Q: The target is the bacterial gliding motility lipoprotein GldD.

Target sequence: MRSLQSFLIGICFVGAFSSTSCERASIYPKPSAYFAHNFETPFFKTYENDFIRLPLNDRVQIKSSTKNSVEVYYPELKASLFLNYSPMELPLETLKLGMDRKLSEHNKKASAIVAFPYESPSENKKGVLYEIQGDAASAAQFYMSDGSSHFLSGALYFNTKPYYDSIYPSAQYIIRDVRTIMDQLEWKDAK

Starting nanobody, numbered sequentially along the chain: QVQLQESGGGLVMTGGSLRLSCAVSGRTSGILIYAWFRQAPGKEREFVSGMLWEGVITYSADSVKDRFTISRDKTKNTVYLQMNSLKPEDTAVYYCAAARVGILSPKSSPRNFDYWGQGTQVTVSS

Here is the predicted structure of the unmutated complex.
Amino acid sequence: MRSLQSFLIGICFVGAFSSTSCERASIYPKPSAYFAHNFETPFFKTYENDFIRLPLNDRVQIKSSTKNSVEVYYPELKASLFLNYSPMELPLETLKLGMDRKLSEHNKKASAIVAFPYESPSENKKGVLYEIQGDAASAAQFYMSDGSSHFLSGALYFNTKPYYDSIYPSAQYIIRDVRTIMDQLEWKDAK
Amino acid sequence: QVQLQESGGGLVMTGGSLRLSCAVSGRTSGILIYAWFRQAPGKEREFVSGMLWEGVITYSADSVKDRFTISRDKTKNTVYLQMNSLKPEDTAVYYCAAARVGILSPKSSPRNFDYWGQGTQVTVSS
Repeated sequence: MRSLQSFLIGICFVGAFSSTSCERASIYPKPSAYFAHNFETPFFKTYENDFIRLPLNDRVQIKSSTKNSVEVYYPELKASLFLNYSPMELPLETLKLGMDRKLSEHNKKASAIVAFPYESPSENKKGVLYEIQGDAASAAQFYMSDGSSHFLSGALYFNTKPYYDSIYPSAQYIIRDVRTIMDQLEWKDAK
Repeated sequence: QVQLQESGGGLVMTGGSLRLSCAVSGRTSGILIYAWFRQAPGKEREFVSGMLWEGVITYSADSVKDRFTISRDKTKNTVYLQMNSLKPEDTAVYYCAAARVGILSPKSSPRNFDYWGQGTQVTVSS
């Protein structure tokens, strides 16, 4: 008989705490950040061509390449990071406009674009990383440049058009690799 | 230090058009997003339209997306808001804003923007 009253009081108290917690849950982190913390840190191997040196995840495959471009394939994630190098024969602003046109193709299906600037004057590097949220064809895009001679762009695509929530952990994993690429990218002297 | 200065506000009849200008000066390196916000009397400041710096990618609030267009002129360092088919409910102070890191979406928050102009009044009369 006493346990029934104590149980009802306990339920009301718990319900009040649950409501209060929900109101405080106006936080930015999502369950997806939870998944990202469970992934092991990758090992990186140096990729080098005539123009650039950068780290690639040791679990990727070079699926195709040309003199100026490479498709970096993540077989376990069914995703490709396309990297394209251009010597700058056009102003940086013109090359950025071309990249923005590619981004525009995804604008109507994207729910948001998050932009992260990168600047390292001492390393002659500046650029932007774009995270594209929603049911867009590309999950991320970036560029890096020294402002005068070198331009590297990249775009992340998944082999199918999954719902955004289903690819979010995989996209975040590869975006972390992209940040490492941007941080460790080196331009090579052609001469 | 970035400075933003709005102009082009005024009084206009319902169905009319206005173009707002935002002159951008100072150290603009690293600014990736420009936007317009507005604040009607007694209301919170709300997102109107925004763009990435290159001007190709834009988002607008649902209430204005078919009537208002954000753009820029790189040579004048100026951001524009073209407002067509104006309605009395568009009456507000309009603010230009800029951000170095930010989220561009139809629901962008004022707290995501680092730099603000002083605003320009737009009044739409019936």

A: All structures and binding effects discussed here are computed, not measured.

Q: Is the nanobody mutation R100Y predicted to strengthen binding?

A: No, predicted binding gets weaker. The binder's Arg100, in CDR3, only grazes target Ala115 and Pro117, yet with tyrosine there the complex cannot be placed reliably. Such marginal contacts do not explain the loss.

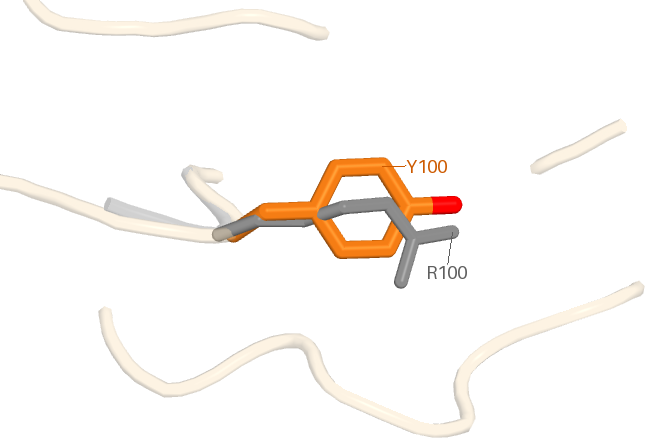
R100Y laid onto the parent's pose, with the old side chain gray, the new one orange and no target residue (blue in these close-ups) near enough to draw. Throughout, dashed lines are the polar contacts of just the one model drawn; a bond that most other predictions lack is treated as absent in the text.

Q: Is L52I+I57T+T58R+S105T deleterious to binding?

A: No, it is predicted to be about neutral, and the parent stays. In CDR2, Ile52 rests on target Tyr130 as leucine does, and position 58 has no lasting contact either way. Thr57 trades isoleucine's packing on target Leu103, Ser104 and Ile113 for hydrogen bonds to target Asp100. In CDR3, Thr105 keeps serine's contact with target Ala112. Polar gains may offset lost packing.

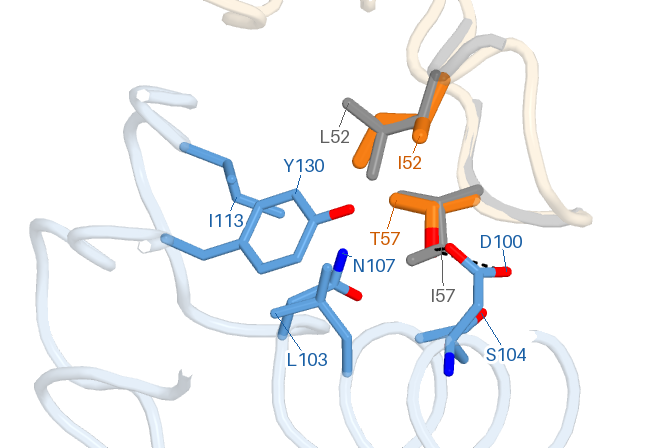
I57T and L52I, with the old binder laid onto the new pose, beside target Asp100, Leu103, Ser104, Ile113 and Tyr130.

Q: Comment on whether S29P favours or disfavours binding.

A: It does neither appreciably in the prediction, so it is not kept. Ser29 in CDR1 hydrogen-bonds to target Glu119, while proline, lacking a hydroxyl, finds no stable partner. That bond appears dispensable.

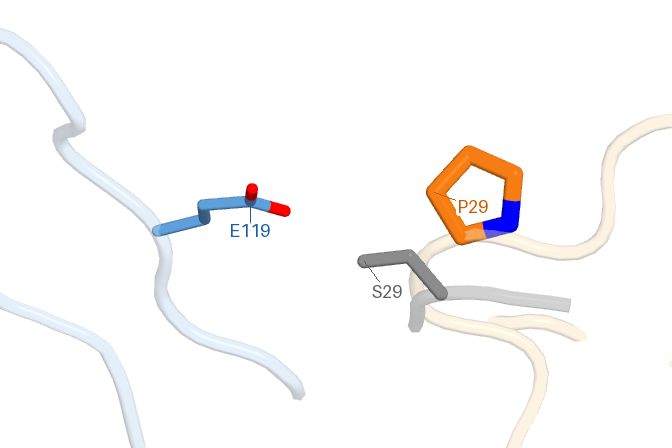
S29P beside target Glu119.

Q: Does L32Y+V56T+I57Y+R100Y strengthen binding?

A: No, predicted binding gets much weaker. In the parent, CDR1's Leu32 lies against target Ala115, Phe116, Pro117 and Val128, while CDR2's Val56 meets target Asp100 and Arg101, and Ile57 sits on target Leu103, Ser104 and Ile113. The variant has no dependable pose. The added rings may crowd the interface, but R100Y is already unfavourable alone, and the blame cannot be divided.

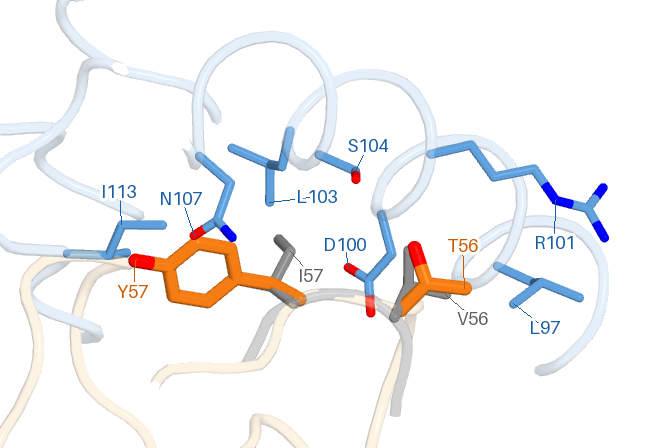
I57Y and V56T laid onto the parent's pose, near target Leu97, Asp100, Arg101, Leu103, Ser104 and Ile113.

Q: Is L104Y deleterious?

A: Yes, it is predicted to be strongly deleterious. The binder's Leu104, in CDR3, forms a backbone-to-backbone hydrogen bond with Ile113 on a target strand. Tyrosine has the same backbone atoms, yet the docking becomes uncertain, so its larger side chain may keep the loop from lying along that strand.

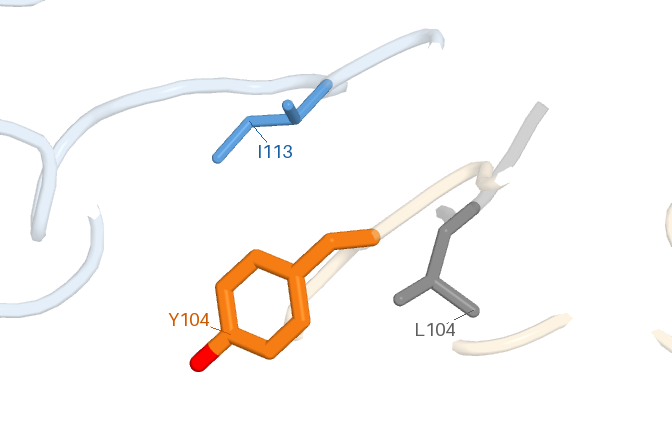
L104Y beside target Ile113.

Q: Does V56L favour or disfavour binding?

A: It favours binding in the model, and this variant becomes the parent. Val56 sits against Asp100 and Arg101 on the target's helix, whereas the longer leucine reaches target Leu97. That hydrophobic pairing plausibly outweighs the loss of packing on target Asp100, which the binder's Glu54 also gives up.

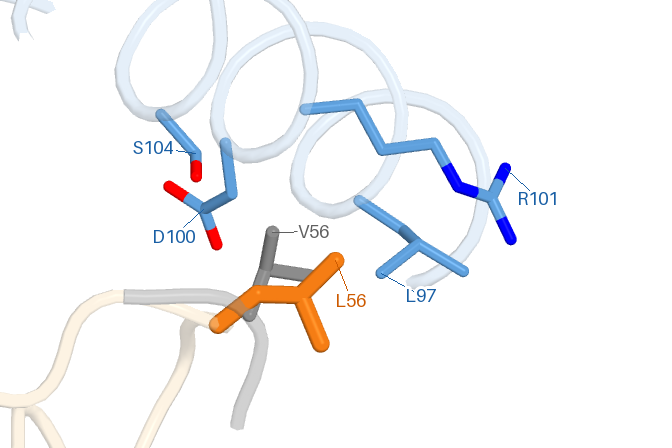
V56L among target Leu97, Asp100, Arg101 and Ser104.

Q: Is E54N expected to strengthen binding of this new parent?

A: No, it is expected to weaken it. Glu54 in CDR2 packs and forms a salt bridge with target Lys96, though it also lies near the like-charged target Glu93. Neutral asparagine removes both attraction and repulsion, and no trustworthy pose emerges. In this parent, the attraction seems to matter more.

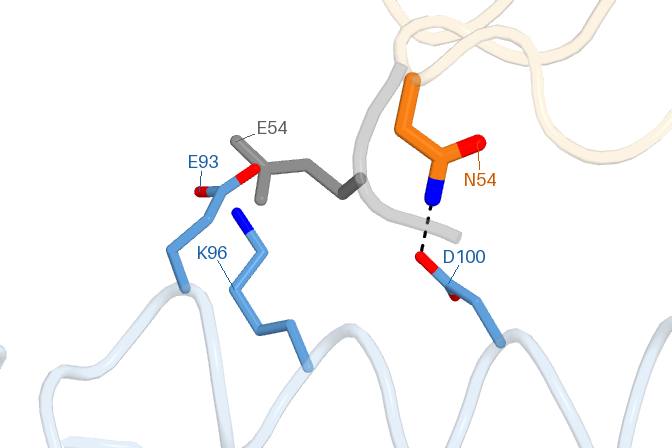
E54N near target Glu93, Lys96 and Asp100.

Q: Is L52F+G55D+R100S+L104I deleterious?

A: Yes, the prediction is deleterious, and the binder shifts on the target. Phe52 adds target Ile113 and Ala115 to leucine's contact with Tyr130. Where Gly55 only skims target Asp100, Asp55 forms a salt bridge with target Lys96 and a hydrogen bond with Tyr130, but sits near Asp100's negative charge. Ser100 loses arginine's faint contacts, and Ile104 keeps the backbone bond to target Ile113.

Meanwhile, the binder's Leu32 comes away from target Ala115, Phe116 and Val128. That loss and the charge repulsion may outweigh the new contacts, though no single mutation is isolated.

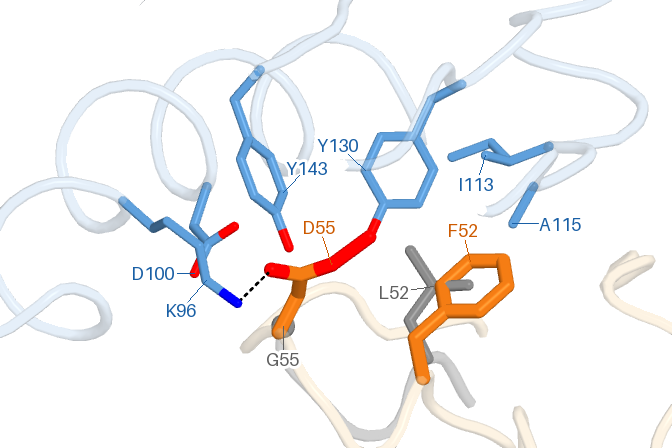
G55D and L52F among target Lys96, Asp100, Ile113, Ala115 and Tyr130.

Q: Comment on whether V101E favours or disfavours binding.

A: It greatly favours predicted binding and is carried forward. Glu101 in CDR3 lies on target Phe116 and Pro117 just as valine does, presumably through the nonpolar part of its side chain. The binder's Ile103 gains packing on target Ala112, while its Leu32 leaves target Phe116 and its Leu56 leaves target Leu97. No new salt bridge appears, and the contacts do not account for so large a gain.

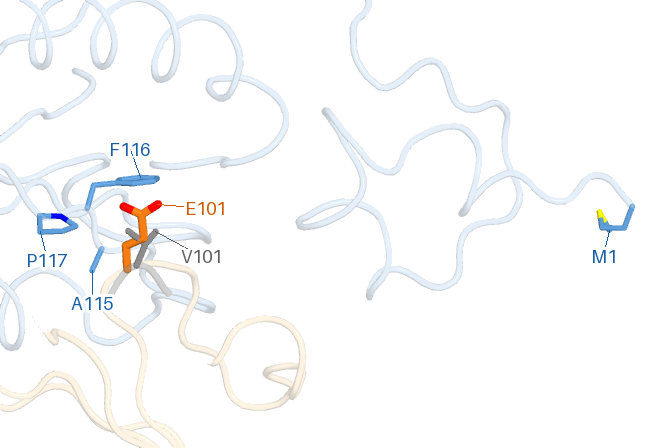
V101E near target Met1, Ala115, Phe116 and Pro117.

Q: Does G30S+E54N+L56R+I57T strengthen binding?

A: Yes, it strengthens predicted binding and becomes the parent. Asn54 gives up glutamate's salt bridge to target Lys96 and its proximity to Glu93, instead packing on target Leu97 and Asp100 and hydrogen-bonding to Asp100. Leu56 by now only brushes the helix, whereas Arg56 lies against target Arg101, despite their like charges, and hydrogen-bonds through its backbone to target Ser104. Thr57 loosens isoleucine's hold on target Leu103 and Ser104, and CDR1's Ser30 loses glycine's slight touch on target Pro117.

The binder's Trp53 also settles onto target Lys96 and Leu97, and its Leu52 reaches target Ile113. CDR2 seems to reseat as a unit, which may be why E54N, unfavourable alone in an earlier parent, is accommodated here. The credit belongs to the combination.

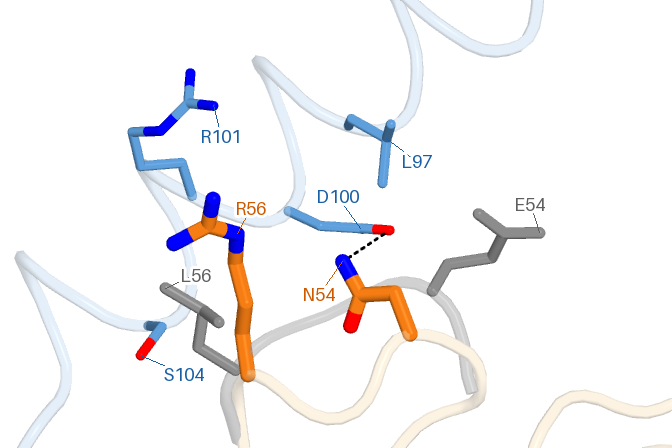
E54N and L56R, with the old binder laid onto the new pose, beside target Leu97, Asp100, Arg101 and Ser104.

Q: In this parent, is L104Y deleterious?

A: Yes, again severely so in the prediction. Leu104 still pairs its backbone with target Ile113, and tyrosine again leaves the binder without a credible placement. The same result in both parents suggests a local problem that CDR2 changes do not relieve.

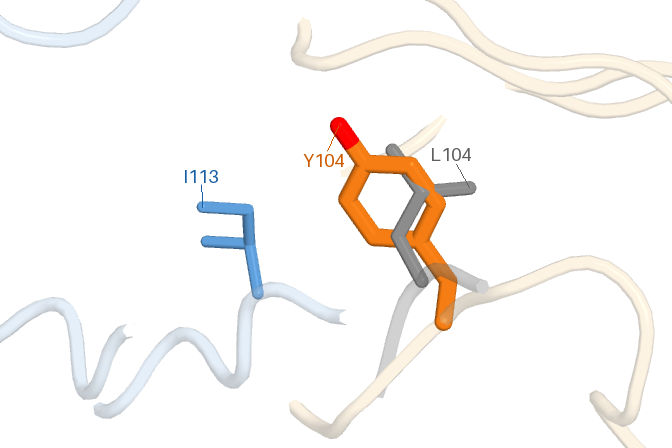
L104Y laid onto the parent's pose beside target Ile113.

Q: Does G102Y favour or disfavour binding?

A: It heavily disfavours modelled binding. Gly102 in CDR3 makes a backbone-to-backbone hydrogen bond with target Ala115, and with tyrosine the model cannot settle on a pose. Glycine may allow a close approach or a backbone shape that a side chain prevents.

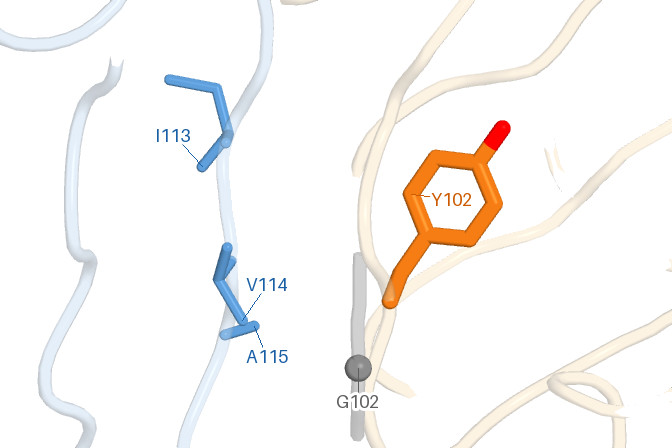
G102Y laid onto the parent's pose beside target Ile113, Val114 and Ala115.

Q: Is L52W+R56Q+T57Y+L104V predicted to strengthen binding?

A: No, it is predicted to weaken it sharply. In the parent, Leu52 fits against target Ile113 and Tyr130, Arg56 engages target Arg101 and Ser104, Thr57 lightly touches the target nearby, and Leu104 pairs with target Ile113. The variant's position is unresolved. Tryptophan and tyrosine may overfill the space between the target's helix and strands, but any of these mutations could contribute.

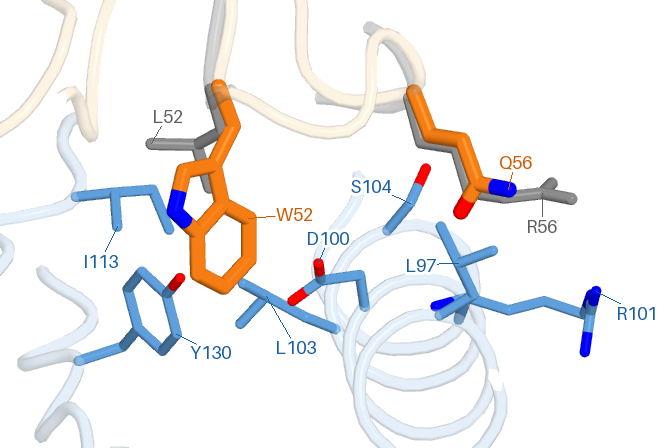
L52W and R56Q laid onto the parent's pose, near target Leu97, Asp100, Arg101, Ser104, Ile113 and Tyr130.

Q: Is N54Y deleterious?

A: Yes, it is computed to be deleterious. Tyr54 packs and hydrogen-bonds with target Glu93 and Lys96, but abandons asparagine's contacts with target Leu97 and Asp100. The binder's Trp53 also loses its packing on target Lys96 and Leu97 and its hydrogen bond to Asp100. The ring apparently wins its own contacts at its neighbour's expense.

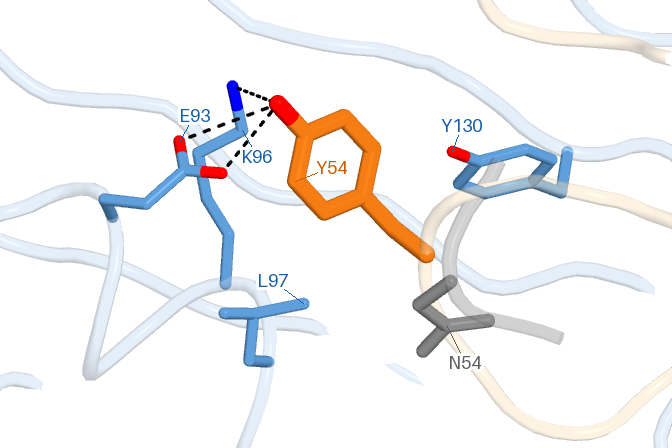
N54Y, with the old binder laid onto the new pose, near target Glu93, Lys96, Leu97 and Tyr130.

Q: Comment on whether G102A favours or disfavours binding.

A: It strongly disfavours binding in the prediction. Alanine adds only a methyl group where Gly102 bonds to the backbone of target Ala115, yet the pose becomes unreliable, as with tyrosine. This suggests the position needs glycine itself, for either its size or its backbone freedom.

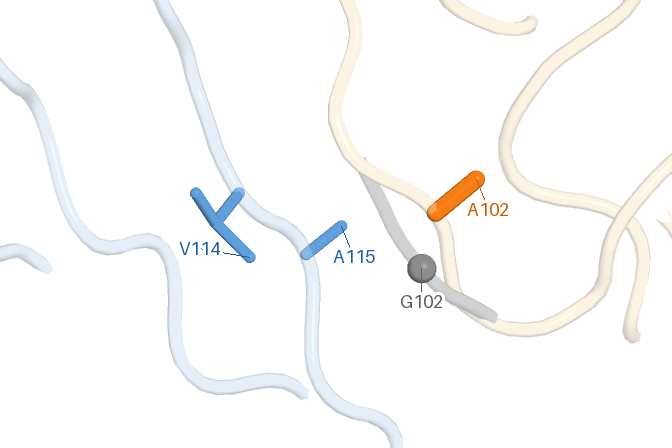
G102A beside target Val114 and Ala115.

Q: Which design is best overall?

A: The one carrying G30S+E54N+V56R+I57T+V101E, with position 56 passing through leucine on the way. Its interface is modelled with confidence, and its predicted binding is far better than the starting design's.

Final sequence: QVQLQESGGGLVMTGGSLRLSCAVSGRTSSILIYAWFRQAPGKEREFVSGMLWNGRTTYSADSVKDRFTISRDKTKNTVYLQMNSLKPEDTAVYYCAAAREGILSPKSSPRNFDYWGQGTQVTVSS

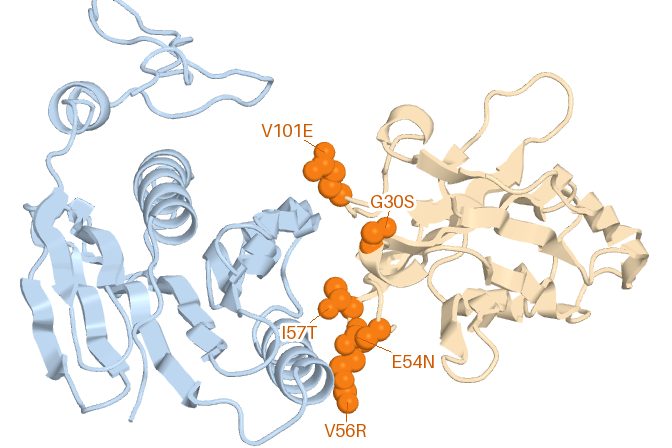
The whole final complex, with the target pale blue, the binder pale orange and the side chains that differ from the start as orange spheres.

Q: What does this target want from a binder?

A: The predictions favour a CDR3 running along the target's strand, with binder Gly102 and Leu104 bonded backbone-to-backbone to target Ala115 and Ile113. Beside them, binder Ile103 covers target Ala112 and Val114, and Ser105 meets target Ala112. At binder position 101, over target Pro117, glutamate is much preferred to valine, for reasons that remain unclear.

They also favour hydrophobic cover around that strand: binder Leu32 on target Ala115, Pro117 and Val128, binder Leu52 on target Ile113 and Tyr130, and binder Tyr59 along target Ala110 to Ile113, hydrogen-bonded to the backbone of Ala110. On the target's helix, the favoured arrangement combines packing with hydrogen bonds: binder Trp53 and Asn54 around target Leu97 and Asp100, and binder Arg56 against target Arg101 and Ser104. Asn54 is supported only together with its accompanying mutations.

The predictions argue against replacing binder Gly102, even with alanine, and against tyrosine at binder positions 54, 100 and 104. Large rings at 32, 52 and 57 are suspect too, although they appear only in combinations.